Nanobody mutants against the addiction module toxin RelE from Bacteroidia

An arginine projects from a strand of RelE at the heart of this site, with an aspartate-bearing loop on one side and nonpolar helical surface nearby. All structures and binding effects described here come from computation, not from experiment.

Target sequence: MRIISKKALQDFYSQYPDSKIPLENWYRIVKKEQWTCFTDIKKTFNTVDNVGNKRYIFNIKGNDYRIVTIIQFTI

Starting nanobody: QVQLVESGGGLVQAGGSLRLSCAASGFTQPVWRMEWYRQAPGKEREGVSWILDDGHGTRYADSVKGRFTISRDNAKNTVYLQMNSLKPEDTAVYYCNVDVRLTRYFLKNYWGQGTQVTVSA

Both chains are numbered sequentially, without an antibody numbering scheme. The arginine is target R66, which forms salt bridges with nanobody E35 and D99. The nanobody's CDR3 runs alongside it, pairing backbone to backbone with target D64, R66 and V68. Each mutant is compared with the parent sequence, the best design so far. Mutations are always in the nanobody, and the residues they contact belong to the target.

1. L52N alters a CDR2 leucine that grazes target V51 and R55, and F106R replaces a CDR3 ring lying against L9, F12, L23 and I67. The pair is predicted to impair binding severely. No reliable complex emerges, plausibly because a charge is ill suited to that nonpolar pocket.

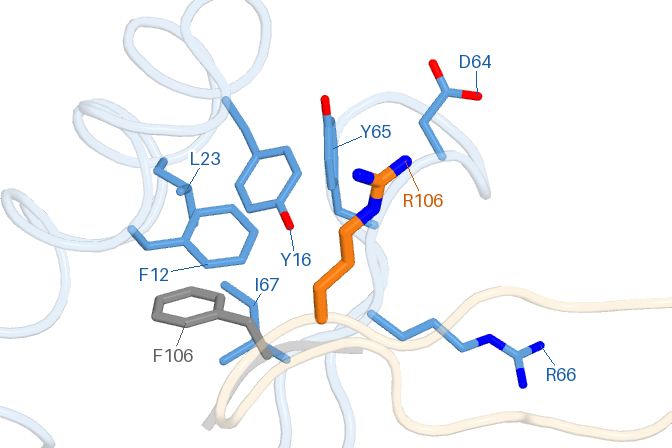
F106R near target F12, L23 and I67, with the old side chain gray, the new one orange and target residues blue. The close-ups each come from a single predicted structure, whose polar contacts are dashed; the text goes by what most predictions agree on, which may be fewer bonds.

2. F106L changes the same pocket residue, while L107W enlarges its neighbor, which pairs with the R66 backbone and rests on R66 and V68. This mutant is predicted to be highly damaging. Its placement is uncertain, so an underfilled pocket and crowding by tryptophan are only possible explanations.

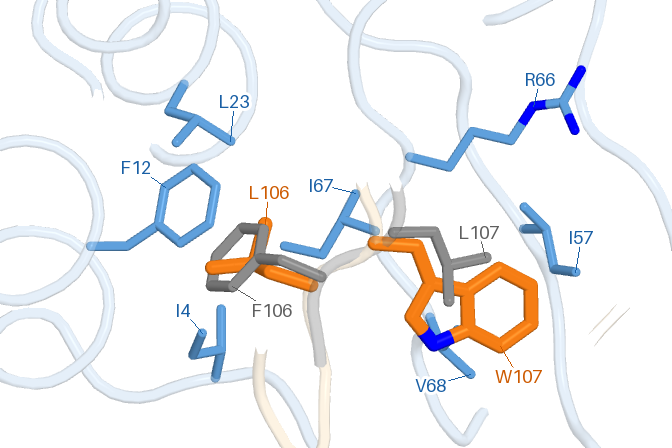
F106L and L107W beside target F12, L23, R66, I67 and V68.

3. In CDR3, L102P replaces a contact with target F12 and Y16, and Y105F removes the hydroxyl from a residue that touches I4 and A8 and pairs with V68. The predicted effect is strongly deleterious. No dependable pose is found; proline may distort the loop, although the lost hydroxyl could also matter.

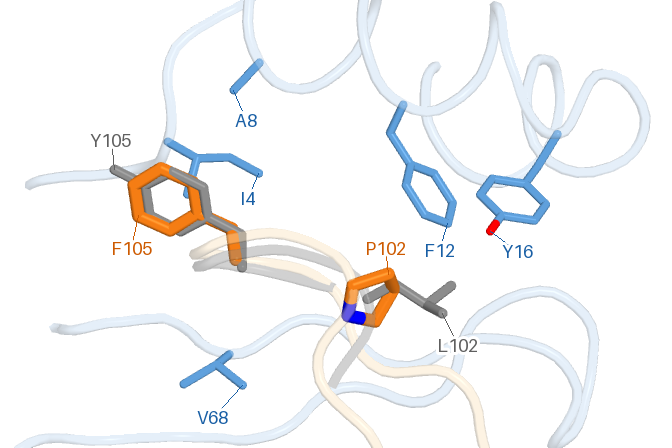
Y105F and L102P with target I4, A8, F12, Y16 and V68.

4. D99L removes a CDR3 salt bridge to target R66, and F106Y adds a hydroxyl to the ring in the nonpolar pocket. Together they are predicted to be very harmful. The complex cannot be modelled with confidence. Either losing the charge pair or burying a polar group could be responsible.

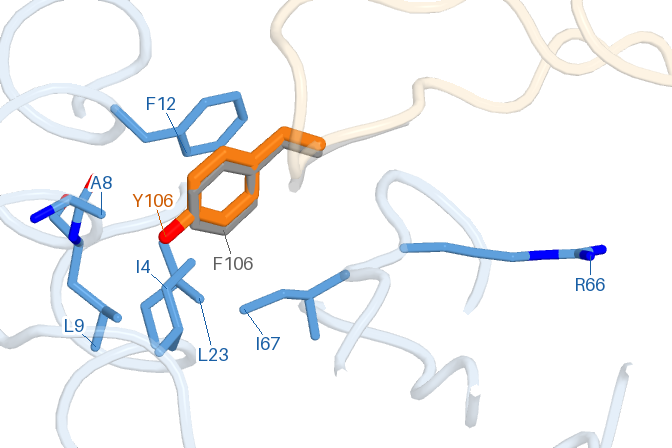
F106Y among target L9, F12, L23 and I67.

5. L107F puts a ring where leucine rests on R66 and V68, and N109H alters a CDR3 residue paired with the D64 backbone. The mutant is predicted to impair binding. Both backbone pairings survive, F107 keeps the leucine's partners, and H109 adds packing on N63 and R66 and a hydrogen bond to R66. These contacts do not account for the decline.

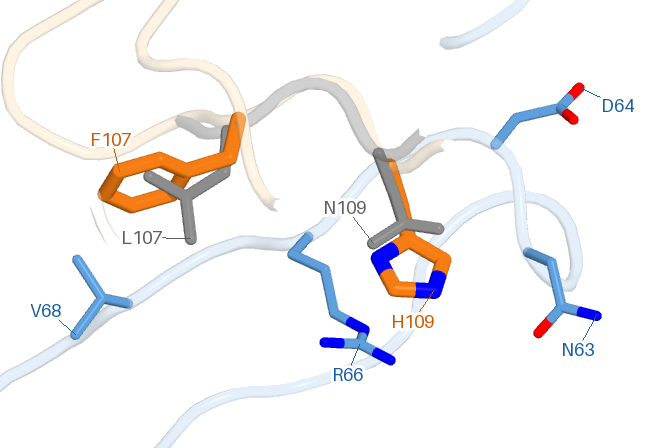
L107F and N109H alongside target N63, D64, R66 and V68.

6. D99S shortens and neutralizes the aspartate paired with R66, while R101K changes a CDR3 residue with no lasting target contact. The combination is predicted to be harmful. K101 likewise makes no stable contact, and S99 offers R66 a hydrogen bond, probably a poor substitute for a salt bridge.

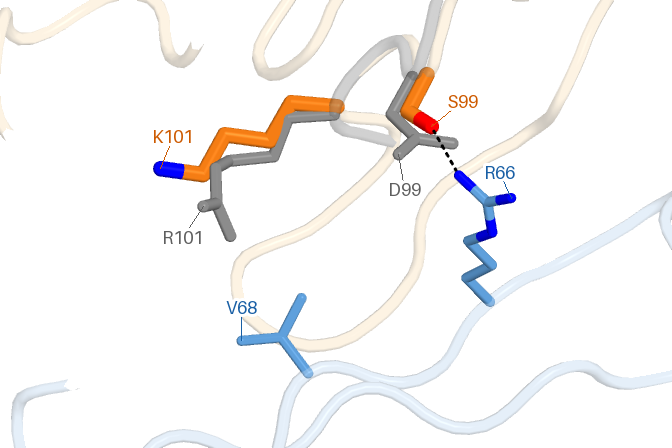
D99S and R101K near target R66 and V68.

7. W50F shrinks a CDR2 ring that lies on target V51, and L102F enlarges the residue touching F12 and Y16. Binding is predicted to be greatly impaired. F50 still meets V51, but F102 keeps only Y16, and nanobody K108 loses its hydrogen bond to the D64 backbone. A rigid ring may fit this spot less well than leucine.

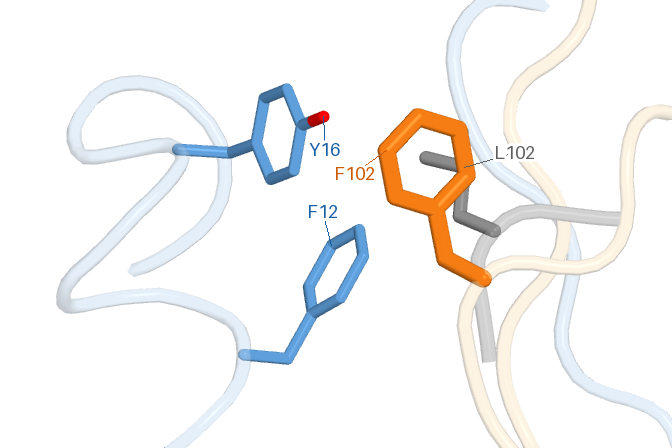
L102F next to target F12 and Y16.

8. W50H changes the same contact with V51, and L107A trims the leucine covering R66 and V68. This pair is predicted to be severely deleterious. H50 only brushes D49 and V51, while A107 retains its backbone pairing but none of its packing. Lost nonpolar coverage at either position is a likely cause.

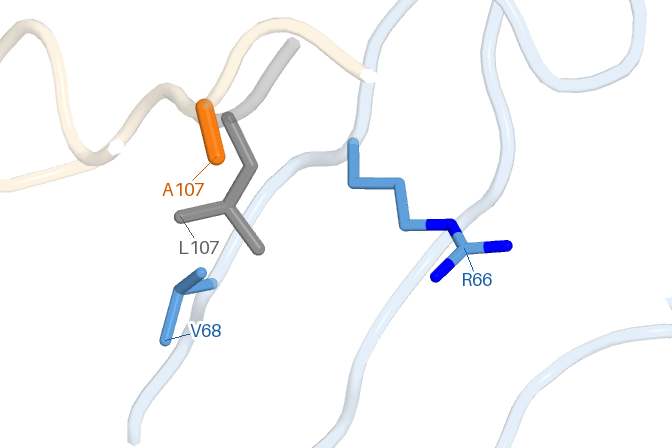
L107A opposite target R66 and V68.

9. L102G removes the side chain contacting F12 and Y16, and N109W places a large ring at the position paired with D64. The changes are predicted to be very damaging. G102 makes no persistent contact. W109 lies against N63, D64 and R66 but loses the backbone pairing, and nanobody K108 leaves D64 and Y65, suggesting that this end of CDR3 is displaced.

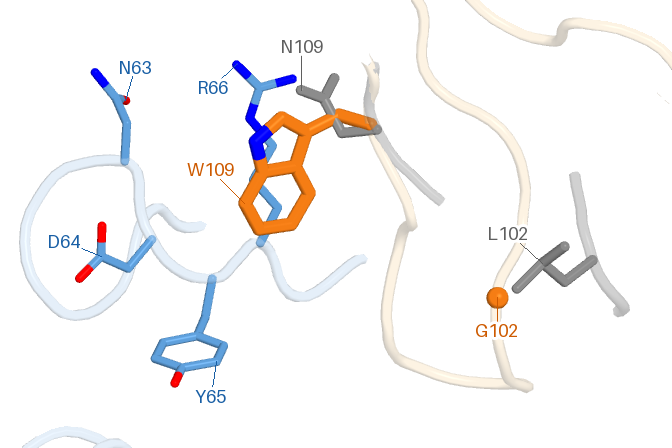
N109W and L102G near target N63, D64, Y65 and R66, with the old binder laid onto the new pose.

10. K108Y replaces a CDR3 lysine that bonds to the D64 backbone and rests on Y65, and N109Q lengthens its neighbor, also paired with D64. The mutant is predicted to improve binding and becomes the parent sequence. Y108 hydrogen-bonds to D64 and packs against D64 and Y65. Q109 keeps the backbone pairing, lies on N63 and R66, and hydrogen-bonds to R66. Nanobody L102 also gains Y65, and L107 gains I57. Closer seating of CDR3 may explain the gain, but H109 made similar contacts in mutant 5, and neither mutation can be credited alone.

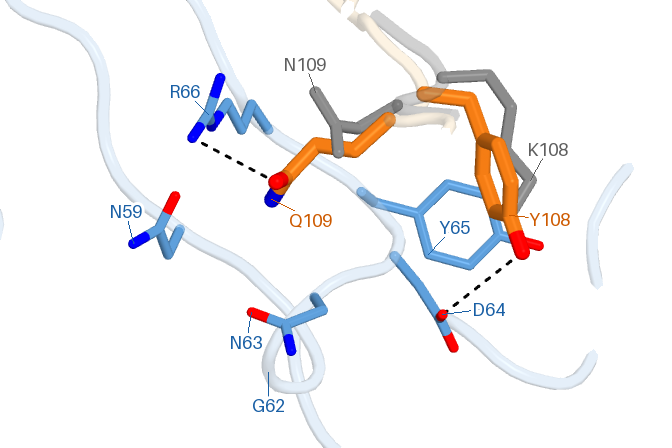
N109Q and K108Y with target N63, D64, Y65 and R66.

11. D99V removes the carboxylate facing R66, while Y105H alters the residue that touches I4 and pairs with V68. The result is predicted to be deleterious. H105 preserves both contacts, but V99 scarcely reaches R66, and nanobody W50 loses D49 and V51. The missing salt bridge is a reasonable suspect.

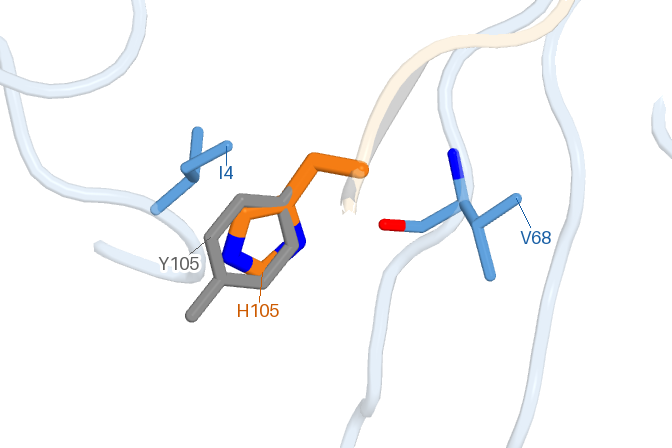
Y105H beside target I4 and V68.

12. L102H changes a leucine now touching F12, Y16 and Y65, and Y108R replaces the ring on D64 and Y65. A large impairment of binding is predicted. H102 loses Y65, R108 merely skims Y16, and nanobody Q109 no longer pairs with D64. Despite its complementary charge, arginine does not engage D64, and it seems unable to replace the ring's packing.

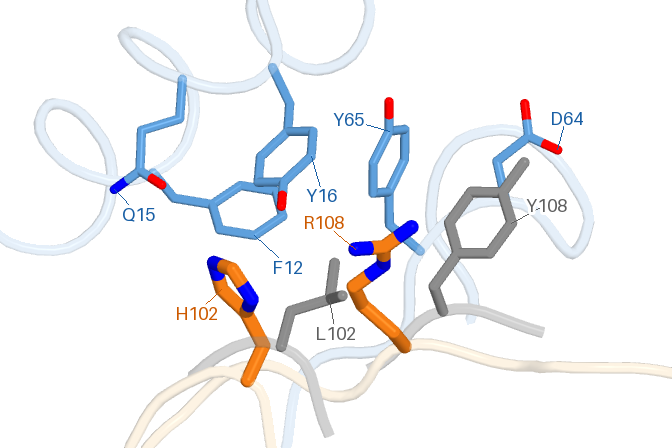
L102H and Y108R near target F12, Y16, D64 and Y65.

13. D99E lengthens the acid paired with R66, and Y105V removes the ring that touches I4. The two are predicted to be highly harmful. E99 keeps the salt bridge, and V105 still pairs with V68 but packs on I67 instead of I4. Hydrogen bonds from nanobody W50 to D49 and Y108 to D64 disappear. Retaining the charge is thus insufficient here; the acid's length or the ring may matter too.

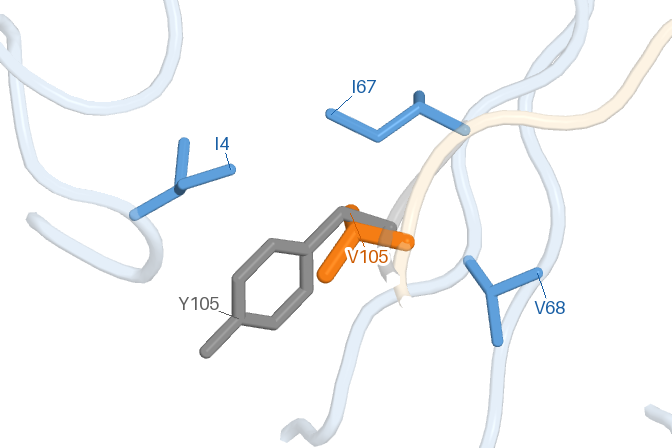
Y105V with target I4, I67 and V68.

14. L102M unbranches the contact with F12, Y16 and Y65, while L107N makes polar a residue packed against I57, R66 and V68. This mutant is predicted to be severely damaging. M102 loses Y65, and N107 keeps only its backbone pairing. Like alanine, asparagine probably leaves this nonpolar stretch poorly covered.

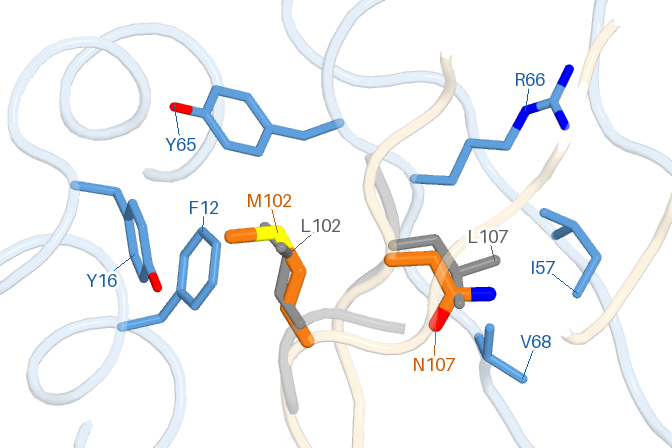
L107N and L102M among target F12, Y16, I57, Y65, R66 and V68.

15. D54N neutralizes a CDR2 residue with no stable target contact, and N97Q extends a CDR3 residue that only grazes R66. The pair is predicted to be beneficial and is carried forward as the new parent sequence. Q97 hydrogen-bonds to R66 as nanobody Q109 gives up its own bond there, and framework R45 gains one to N63. Glutamine's reach may help, although N97 also bonds to R66 in mutant 9, and an indirect effect of N54, which remains out of contact, is possible.

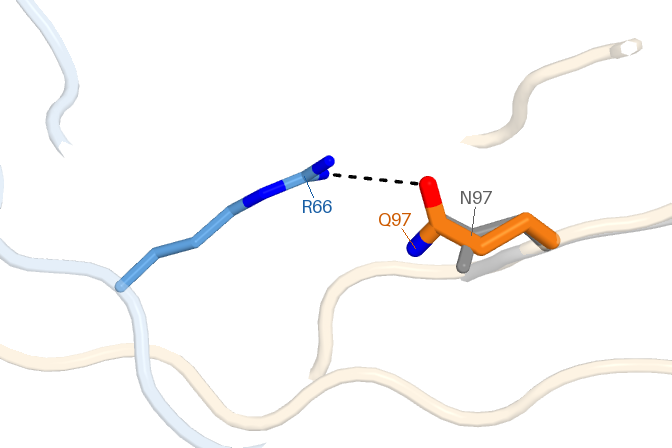
N97Q facing target R66.

16. D99N turns the acid paired with R66 into an amide, and Y108N removes the ring on D64 and Y65. These mutations are predicted to impair binding sharply. No trustworthy pose results, perhaps because a charge pair and aromatic packing are removed together.

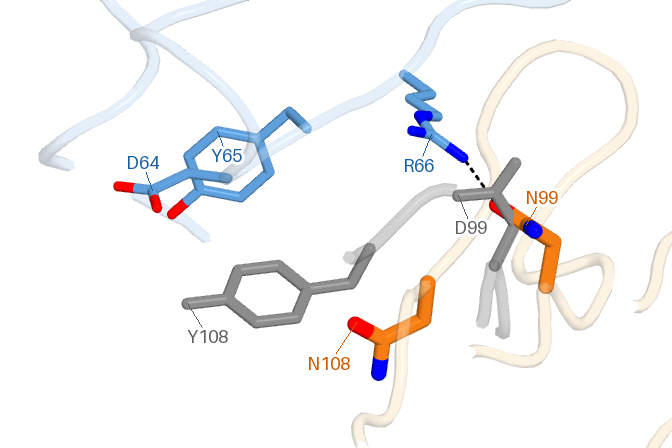
Y108N and D99N near target D64, Y65 and R66.

17. Y108K and Q109N restore the starting residues where tyrosine contacts D64 and Y65 and glutamine contacts G62, N63, D64 and R66. The reversion is predicted to be strongly deleterious. K108 touches only Y65. N109 keeps most of its contacts but bonds to the backbone of N63 instead of G62, and nanobody R45 loses N63. This supports the value of the pair introduced in mutant 10.

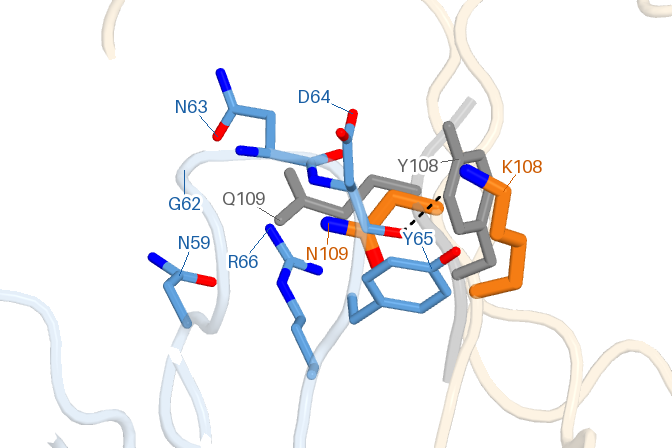
Q109N and Y108K alongside target G62, N63, D64, Y65 and R66.

18. Q97N shortens the residue bonded to R66, and Y108K again replaces the tyrosine on D64 and Y65. The mutant is predicted to be very harmful. N97 still bonds to R66, and K108 rests on Y65 and forms a salt bridge with D64, while the bonds from nanobody R45 to N63 and Q109 to G62 are lost. The tyrosine's packing may be worth more than a charge pair, though Q97N could contribute.

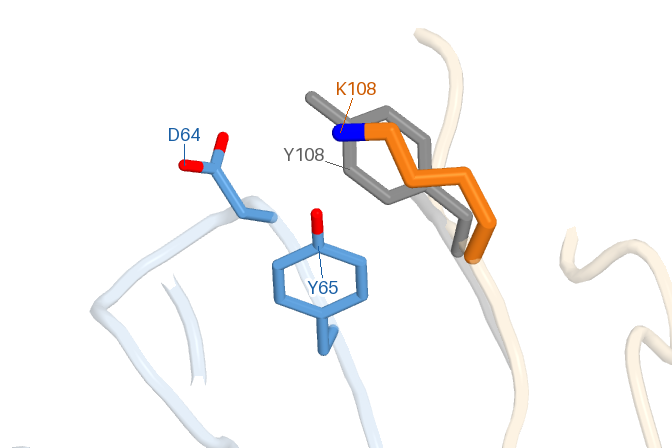
Y108K beside target D64 and Y65.

The best design overall is mutant 15, which carries D54N, N97Q, K108Y and N109Q. It is predicted to bind far better than the starting nanobody, with a confidently modelled interface.

Final sequence: QVQLVESGGGLVQAGGSLRLSCAASGFTQPVWRMEWYRQAPGKEREGVSWILDNGHGTRYADSVKGRFTISRDNAKNTVYLQMNSLKPEDTAVYYCQVDVRLTRYFLYQYWGQGTQVTVSA

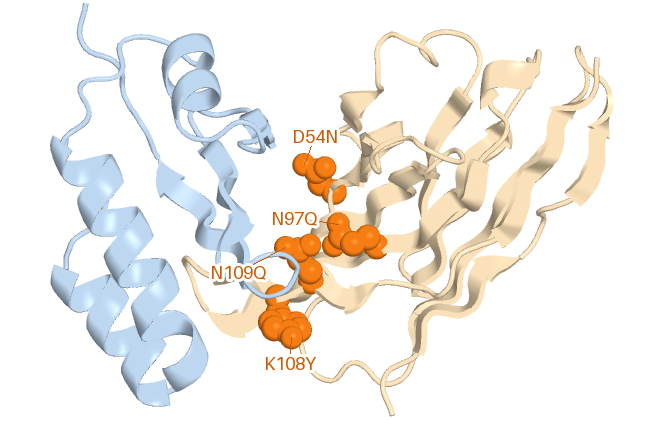
The final complex, with the target pale blue, the binder pale orange and side chains that differ from the start as orange spheres.

The predictions favor a binder whose CDR3 pairs with the backbone of target D64, R66 and V68 and which surrounds R66 with acidic and polar groups: E35, D99, Y37 and Q97. On the nonpolar surface, they favor binder L102 against target F12, Y16 and Y65, Y105 against I4 and A8, F106 against F12, L23 and I67, and L107 over I57 and V68. At the target loop from G62 to D64, tyrosine at binder position 108 and glutamine at 109 are preferred. Binder R33, W50 and R59 complete the interface around target D49, with W50 also covering V51.

The predictions disfavor removing the acid at binder position 99, replacing F106, placing small or polar residues at 102 or 107, putting tryptophan at 109, or trading Y108 for a basic residue. Because every mutant carries two mutations, these preferences for individual positions remain inferences.